Substitutions in a minibinder against an iron-sulfur cluster assembly accessory protein

The target, an iron-sulfur cluster assembly accessory protein from Myxococcia: MPSITITGRAAKVMREQLQRRGTPQAKIRFGIRGGGCTGYSYLFEFEDKEPRDSDFVVVKDGVTVIVDPKSMRVVDGTEIDFETGIRGHGFRFNNPNVQDSCGCGESITF

The starting binder, 84 residues long: ESEMERILREARARLEQMLRERGFPGVDVYDEPANKEVVIRGLRRPDAPMPVYMAIPRRALERRARDDAFFAALIARFRRRLAQ

Computed backbone of the complex, before any changes:
Amino acid sequence: MPSITITGRAAKVMREQLQRRGTPQAKIRFGIRGGGCTGYSYLFEFEDKEPRDSDFVVVKDGVTVIVDPKSMRVVDGTEIDFETGIRGHGFRFNNPNVQDSCGCGESITF
Amino acid sequence: ESEMERILREARARLEQMLRERGFPGVDVYDEPANKEVVIRGLRRPDAPMPVYMAIPRRALERRARDDAFFAALIARFRRRLAQ
């Protein structure tokens, strides 16, 4: 079954951000937009709408993360973590499906 | 540190400095070798609650570390992403 793993540290920070926003019951949408030879963007945003029936829903420590079905095909198995230290502070998206190349030699594929 | 890692470290630092010089708030550029990517992270505005993330292939950045047009294109693409 497709799934996303959310670490306790990531969930804690997500919950803190939702509280700071004044919407502790809102959800977070995670996904990927773009792709191909020039890279891609993570979709990682607050979501106030209810999940669609086709969305994947993952709950960790009271935080709900929603992933659309197109994104899930490429982010399945991703671990969402939060890192502190010398690399700076921020979320990390550890995606095991990432490939070196799409045939052009300079792009990320899945 | 390997040659690839040295090239990437220097390229990431250069890209981060170029972004900061252009006034991108809260920006940094970090390595994510497990995903074979380098990530640009920045804020839509100085007080934005959630960063925006854009990933670049590590090998693309390594190969084009001295390609000024490539860096300019990355910055332009990141600016567009922040405007969305």

The site centered on the target's strand from Tyr40 to Phe46 and its stretch from Arg87 to Asp100. The starting binder paired its backbone with target Tyr40 and Tyr42, laid a loop against Phe44 and Phe46, and reached Thr38 and Ser41 from its last helix. All structures and binding effects here come from computer predictions, not measurements. Each variant was compared with its parent, the best design up to that point.

The first variant combined Y53H, P57Q and R77Q and was predicted to diminish binding. His53 kept the tyrosine's contacts with target Tyr42, Phe91 and Phe93. Gln57, however, traded the proline's packing on target Glu106, Ser107 and Ile108 for Ser101, and Gln77 lost the arginine's hydrogen bonds to target Thr38. Those two losses seemed the likelier causes.

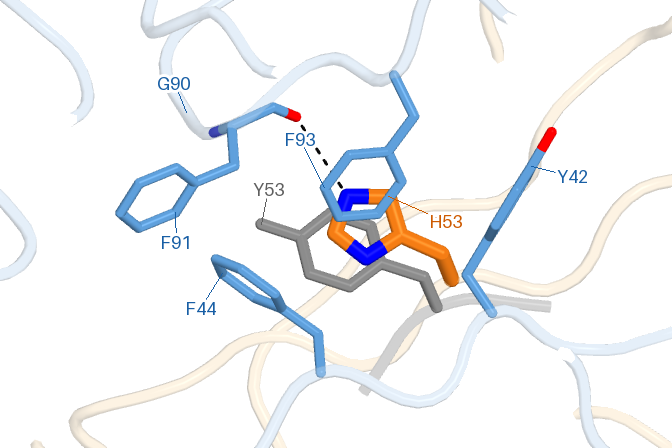
Y53H near target Tyr42, Phe91 and Phe93, with the old side chain gray, the new one orange and target residues blue. Only one of the repeated predictions is pictured each time, with dashes for its possible hydrogen bonds; a bond that most other predictions lack is treated as absent in the text.

K36R with R44M was expected to reduce affinity. In the binder's loops, Arg36 gained a hydrogen bond to the backbone of target Val98, while Met44 exchanged a salt bridge with target Glu45 for packing on Val13, Gln17, Phe82 and Phe91. Binder Pro49 also came off target Phe46, so the new packing may have cost the neighboring loop its fit.

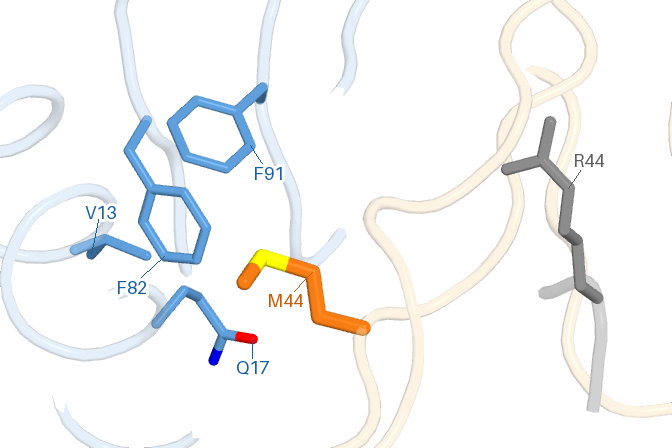
R44M near target Val13, Gln17, Phe82 and Phe91, with the old binder laid onto the new pose.

Pairing A55P with A69R was predicted to diminish binding. Ala55, in the binder's third strand, had made backbone hydrogen bonds with target Tyr40. Proline packed on Tyr40 and Tyr42 but lost that pairing, as suits a residue with no amide hydrogen to donate. Position 69 had no steady target contact before or after.

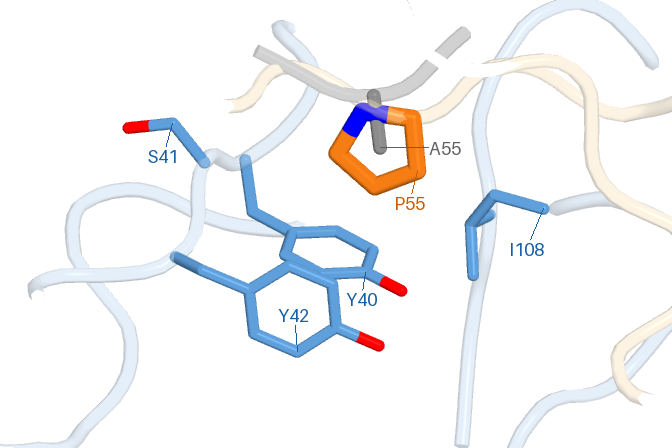
A55P near target Tyr40, Ser41 and Tyr42.

R41Y together with R77Q was expected to reduce affinity sharply, and no reliable complex emerged. In the parent, Arg41 on the second strand had hydrogen-bonded to the backbone of target His89, and Arg77 on the last helix had held target Thr38. Changing both may have released two separate anchors at once.

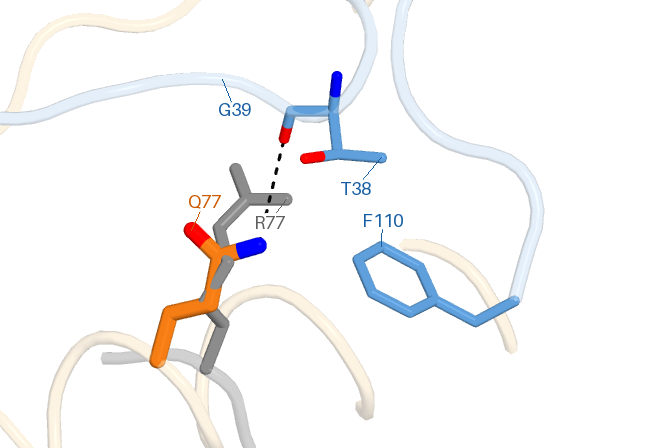
R77Q near target Thr38, Gly39 and Phe110.

A55V plus P57K left predicted binding about the same. Val55 preserved the backbone pairing with target Tyr40 and extended its packing to Tyr42, a natural fit for a branched, strand-favoring side chain. Lys57 left target Glu106 to Ile108 and paired its backbone with Thr38. Gains and losses may have canceled, and the starting design remained the parent.

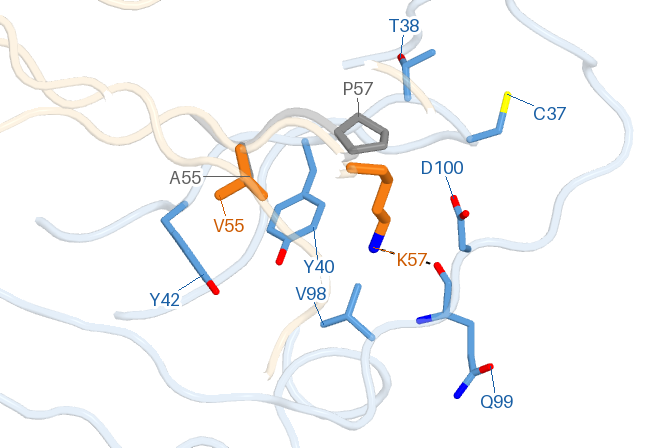
P57K and A55V near target Thr38, Tyr40 and Tyr42.

The combination of A34N and M50F was predicted to boost binding. Met50 had packed on target Phe44 and Phe46, and the phenylalanine added Gln17, Ile28, Glu45 and Phe91. A broad ring plausibly filled this largely aromatic patch better than a flexible chain. Asn34 only brushed target Asn94 to Pro96, and binder Arg44 lost its salt bridge. Both substitutions were carried forward.

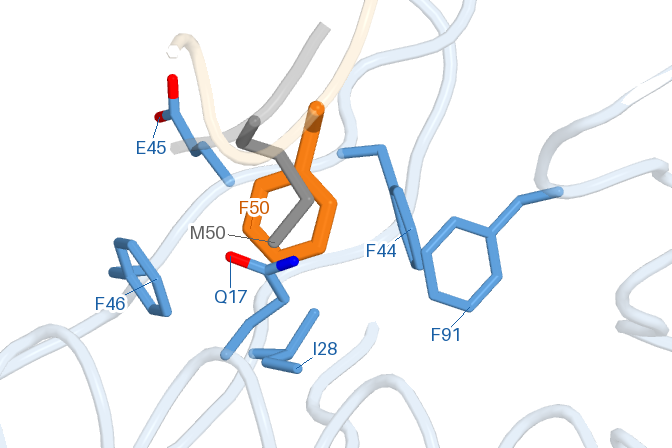
M50F near target Gln17, Ile28, Phe44, Phe46 and Phe91.

Affinity was expected to fall with E32Q and F50M. Restoring methionine shrank the contacts at position 50 back to target Phe44 and Phe46, which supported the case for the ring. Gln32 also replaced a salt bridge to target Arg92 with a hydrogen bond to the Phe93 backbone, so the two effects could not be separated.

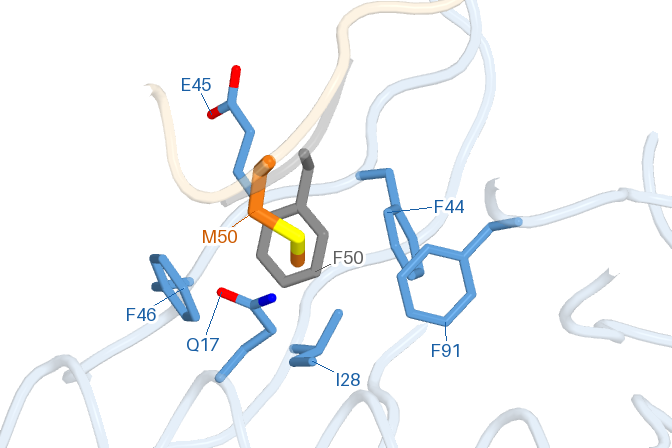
F50M near target Gln17, Ile28, Phe44, Phe46 and Phe91.

R41T with A55V was predicted to diminish binding greatly. Val55 again paired with target Tyr40 and packed on Tyr42. In this parent, Arg41 had formed a salt bridge with target Glu83 and a hydrogen bond to the Phe91 backbone, whereas threonine made no steady contact. That pointed to position 41 as the likelier problem.

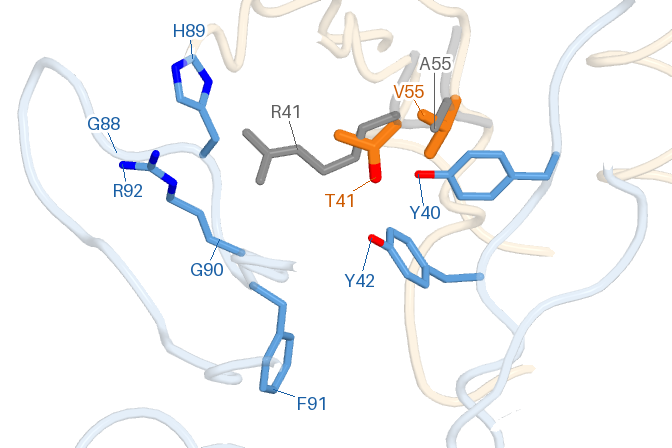
A55V and R41T near target Tyr40, Tyr42, His89 and Phe91.

A large drop in affinity was expected for E32R, R41L and F50Y, which gave no trustworthy pose. Arg32 put a positive charge where glutamate had paired with target Arg92, Leu41 could not make the arginine's polar contacts, and Tyr50 brought a hydroxyl to a mostly nonpolar patch. Any of these could have contributed.

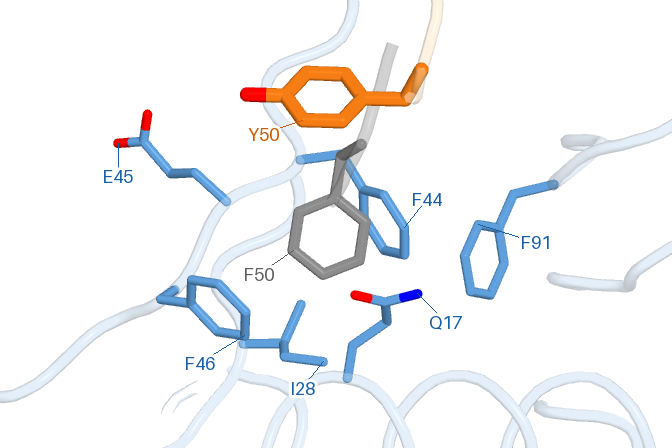
F50Y near target Phe44, Phe46 and Phe91, with the variant laid onto the earlier design's pose.

Y30F, Y53E and R59K together were predicted to diminish binding severely, again without a dependable complex. Binder Tyr30 had packed on target Arg92, and Arg59 had formed a salt bridge with target Asp100. Both received conservative replacements. Y53E was the more suspect change, since it swapped a ring lying against target Tyr42, Phe91 and Phe93 for a carboxylate.

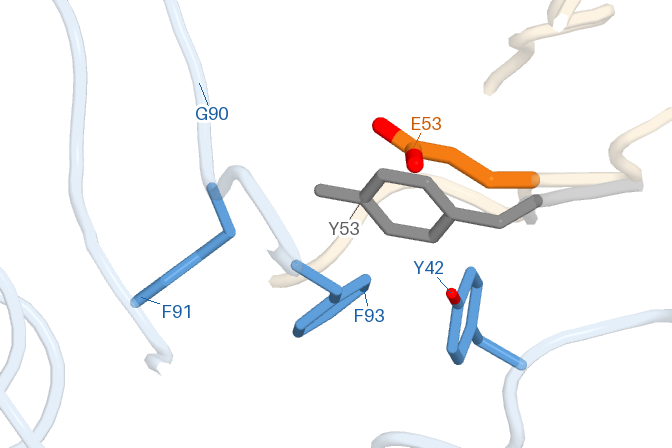
Y53E near target Tyr42, Phe91 and Phe93.

The variant carrying R41F and P49S was expected to reduce affinity. Phe41 kept neither of the arginine's links to target Glu83 and Phe91, and Ser49 only grazed target Phe46, where proline had packed on both Phe46 and Gln17. The binder also shifted, and its Asn35 lost contacts with target Phe93 to Asn95.

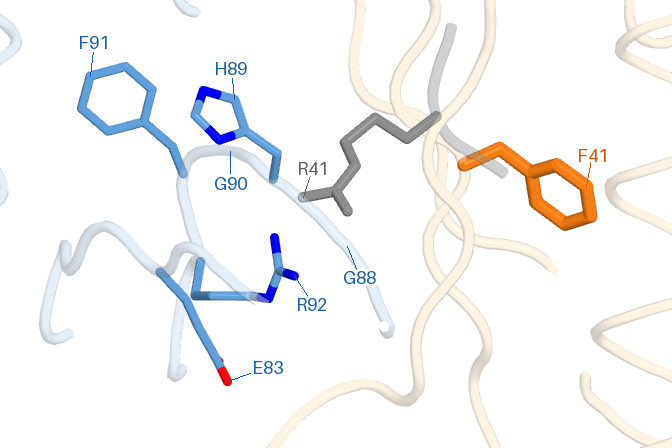
R41F near target Glu83, His89 and Phe91.

E32Q, E37H and A55V were predicted to boost binding. Gln32 gave up the salt bridge with target Arg92 but hydrogen-bonded to the backbones of Phe93 and Asn95, which binder Asn35 released as the pose shifted. His37 lost the glutamate's hydrogen bonds to target Tyr40 and Tyr42, while Val55 packed on both rings. Removing a negative charge near target Asp100 may also have helped. No single substitution could be credited, and all three entered the new parent.

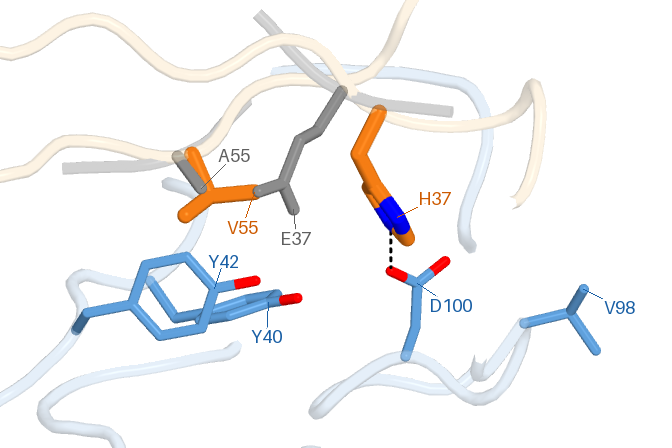
A55V and E37H near target Tyr40, Tyr42, Val98 and Asp100.

With E16A, M54K and R81L, affinity was expected to decline. Position 16, in the first helix, made no steady target contact either way. Lys54 gained a hydrogen bond to the backbone of target Thr38, but Leu81 could not keep the arginine's bond to target Ser41. Farther away, binder Pro33 and Asn34 lost packing on target Asn94 to Pro96.

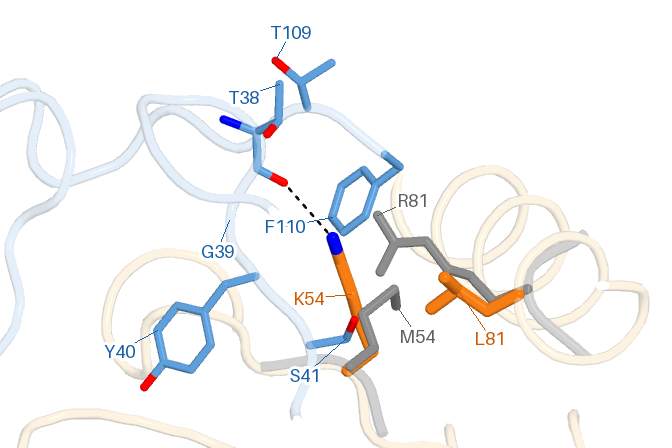
M54K and R81L near target Thr38, Tyr40 and Ser41.

Combining E16W, R41V and V55Y was predicted to diminish binding heavily, and no credible pose was found. Valine could not reproduce the bonds from Arg41 to target Glu83, Gly90 and Phe91. Tyrosine may have been too bulky for the space Val55 had occupied against target Tyr40 and Tyr42. Position 16 had lain outside the interface.

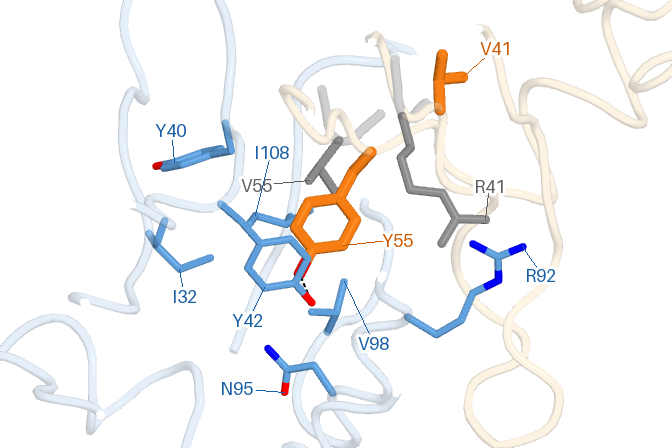
V55Y and R41V near target Tyr40, Tyr42 and Arg92.

R77K with R81L was expected to reduce affinity substantially. Lys77 kept a hydrogen bond to the backbone of target Thr38 but lost the arginine's packing on Thr38 and Phe110, and Leu81 again lost the bond to target Ser41. Positive charge alone was apparently no replacement for the flat guanidinium group, though the binder's loop at Pro33 and Asn34 also lost contacts.

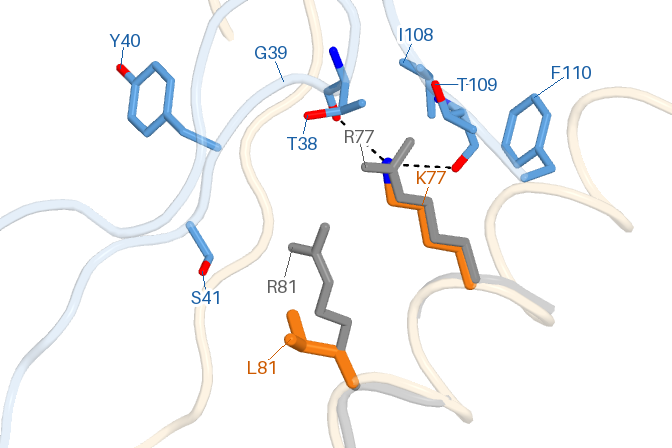
R77K and R81L near target Thr38, Ser41 and Phe110.

For K36M and V55K, binding was predicted to diminish steeply, with no convincing complex. Lys36 had made only glancing contact with target Val98, whereas Val55 had sat against target Tyr40 and Tyr42. A long, charged side chain probably suited that snug aromatic spot poorly.

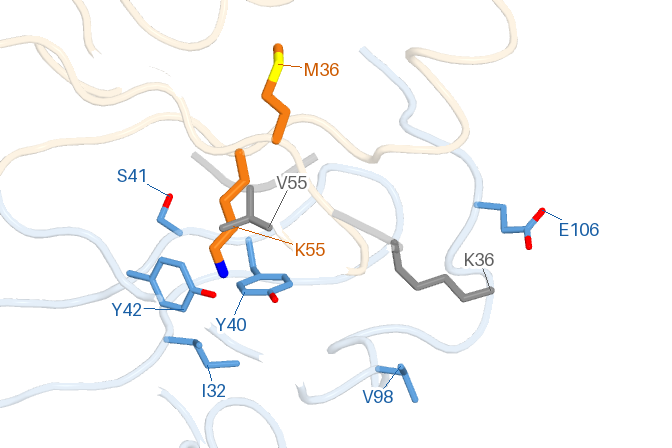
V55K and K36M near target Tyr40, Tyr42 and Val98, with the variant laid onto the earlier design's pose.

N34T, V39F and P57V were also expected to reduce affinity drastically and yielded no reliable pose. In the parent, Asn34 had lain along target Pro96 to Val98 and bonded to the Asn97 backbone, Val39 had packed on target Tyr42, and Pro57 had covered target Glu106 to Ile108. Phe39 may have crowded Tyr42, but the cause remained unresolved.

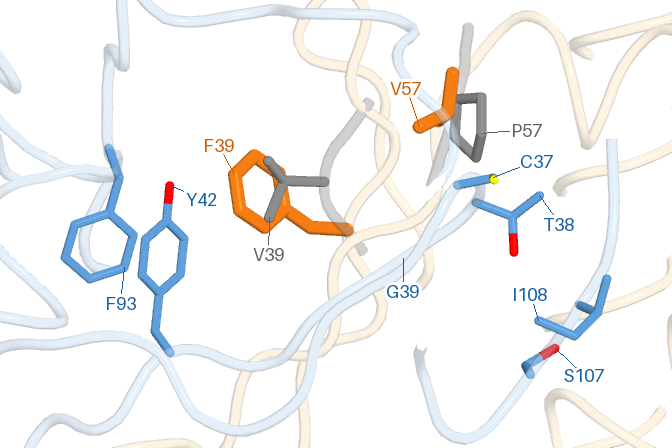
P57V and V39F near target Tyr42, Ser107 and Ile108.

D31E with R41N was predicted to boost binding. Glu31 made no steady contact, where aspartate had bonded through its backbone to target Arg92. Asn41 gave up the arginine's links to target Glu83, Gly90 and Phe91 and hydrogen-bonded to the His89 backbone. Meanwhile binder Asp28 gained a salt bridge with target Arg92, and binder Tyr53 regained backbone pairing with Tyr42. The compact amide may have kept a polar anchor while letting its neighbors settle. Both substitutions were kept.

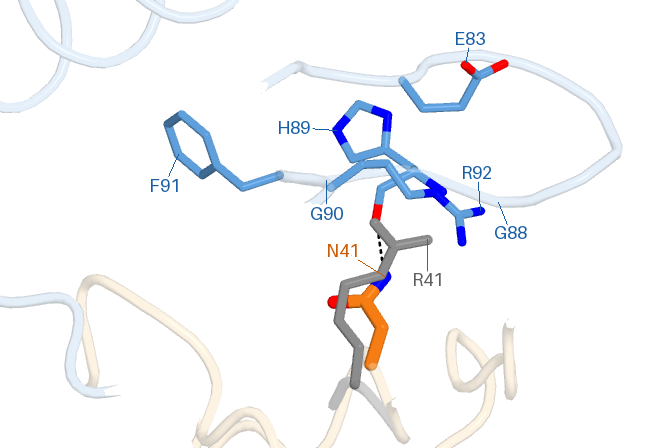
R41N near target Glu83, His89, Gly90 and Phe91.

That variant was the best overall. It carried D31E, E32Q, A34N, E37H, R41N, M50F and A55V, had a confidently modelled interface, and was expected to enhance affinity greatly over the starting design.

Its sequence: ESEMERILREARARLEQMLRERGFPGVDVYEQPNNKHVVINGLRRPDAPFPVYMVIPRRALERRARDDAFFAALIARFRRRLAQ

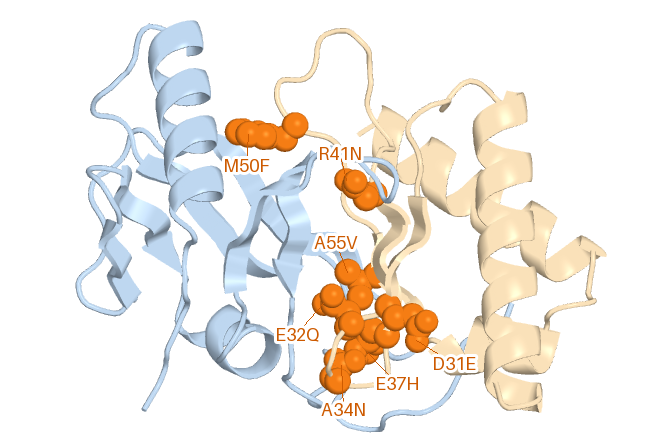
The whole final complex, with the target pale blue, the binder pale orange and side chains that differ from the start as orange spheres.

The predictions favored a binder that paired its backbone with target Tyr40 and Tyr42 and covered the surrounding aromatic residues. That meant a small nonpolar side chain such as valine at binder position 55, a ring such as tyrosine at 53, and phenylalanine at 50 against target Phe44, Phe46 and Phe91. Around this core they favored arginine or asparagine at 41 to bond with the target backbone from His89 to Phe91, neutral amides at 32 and 34 along target Phe93 to Val98, and arginines at 77 and 81 for target Thr38 and Ser41.

The predictions disfavored variants with proline, tyrosine or lysine at 55, glutamate at 53, threonine or a hydrophobic residue at 41, or a replacement for either of those two helix arginines. Every variant changed several residues, so these preferences remained inferences. Individual salt bridges appeared more expendable than aromatic packing, since each predicted improvement gave one up.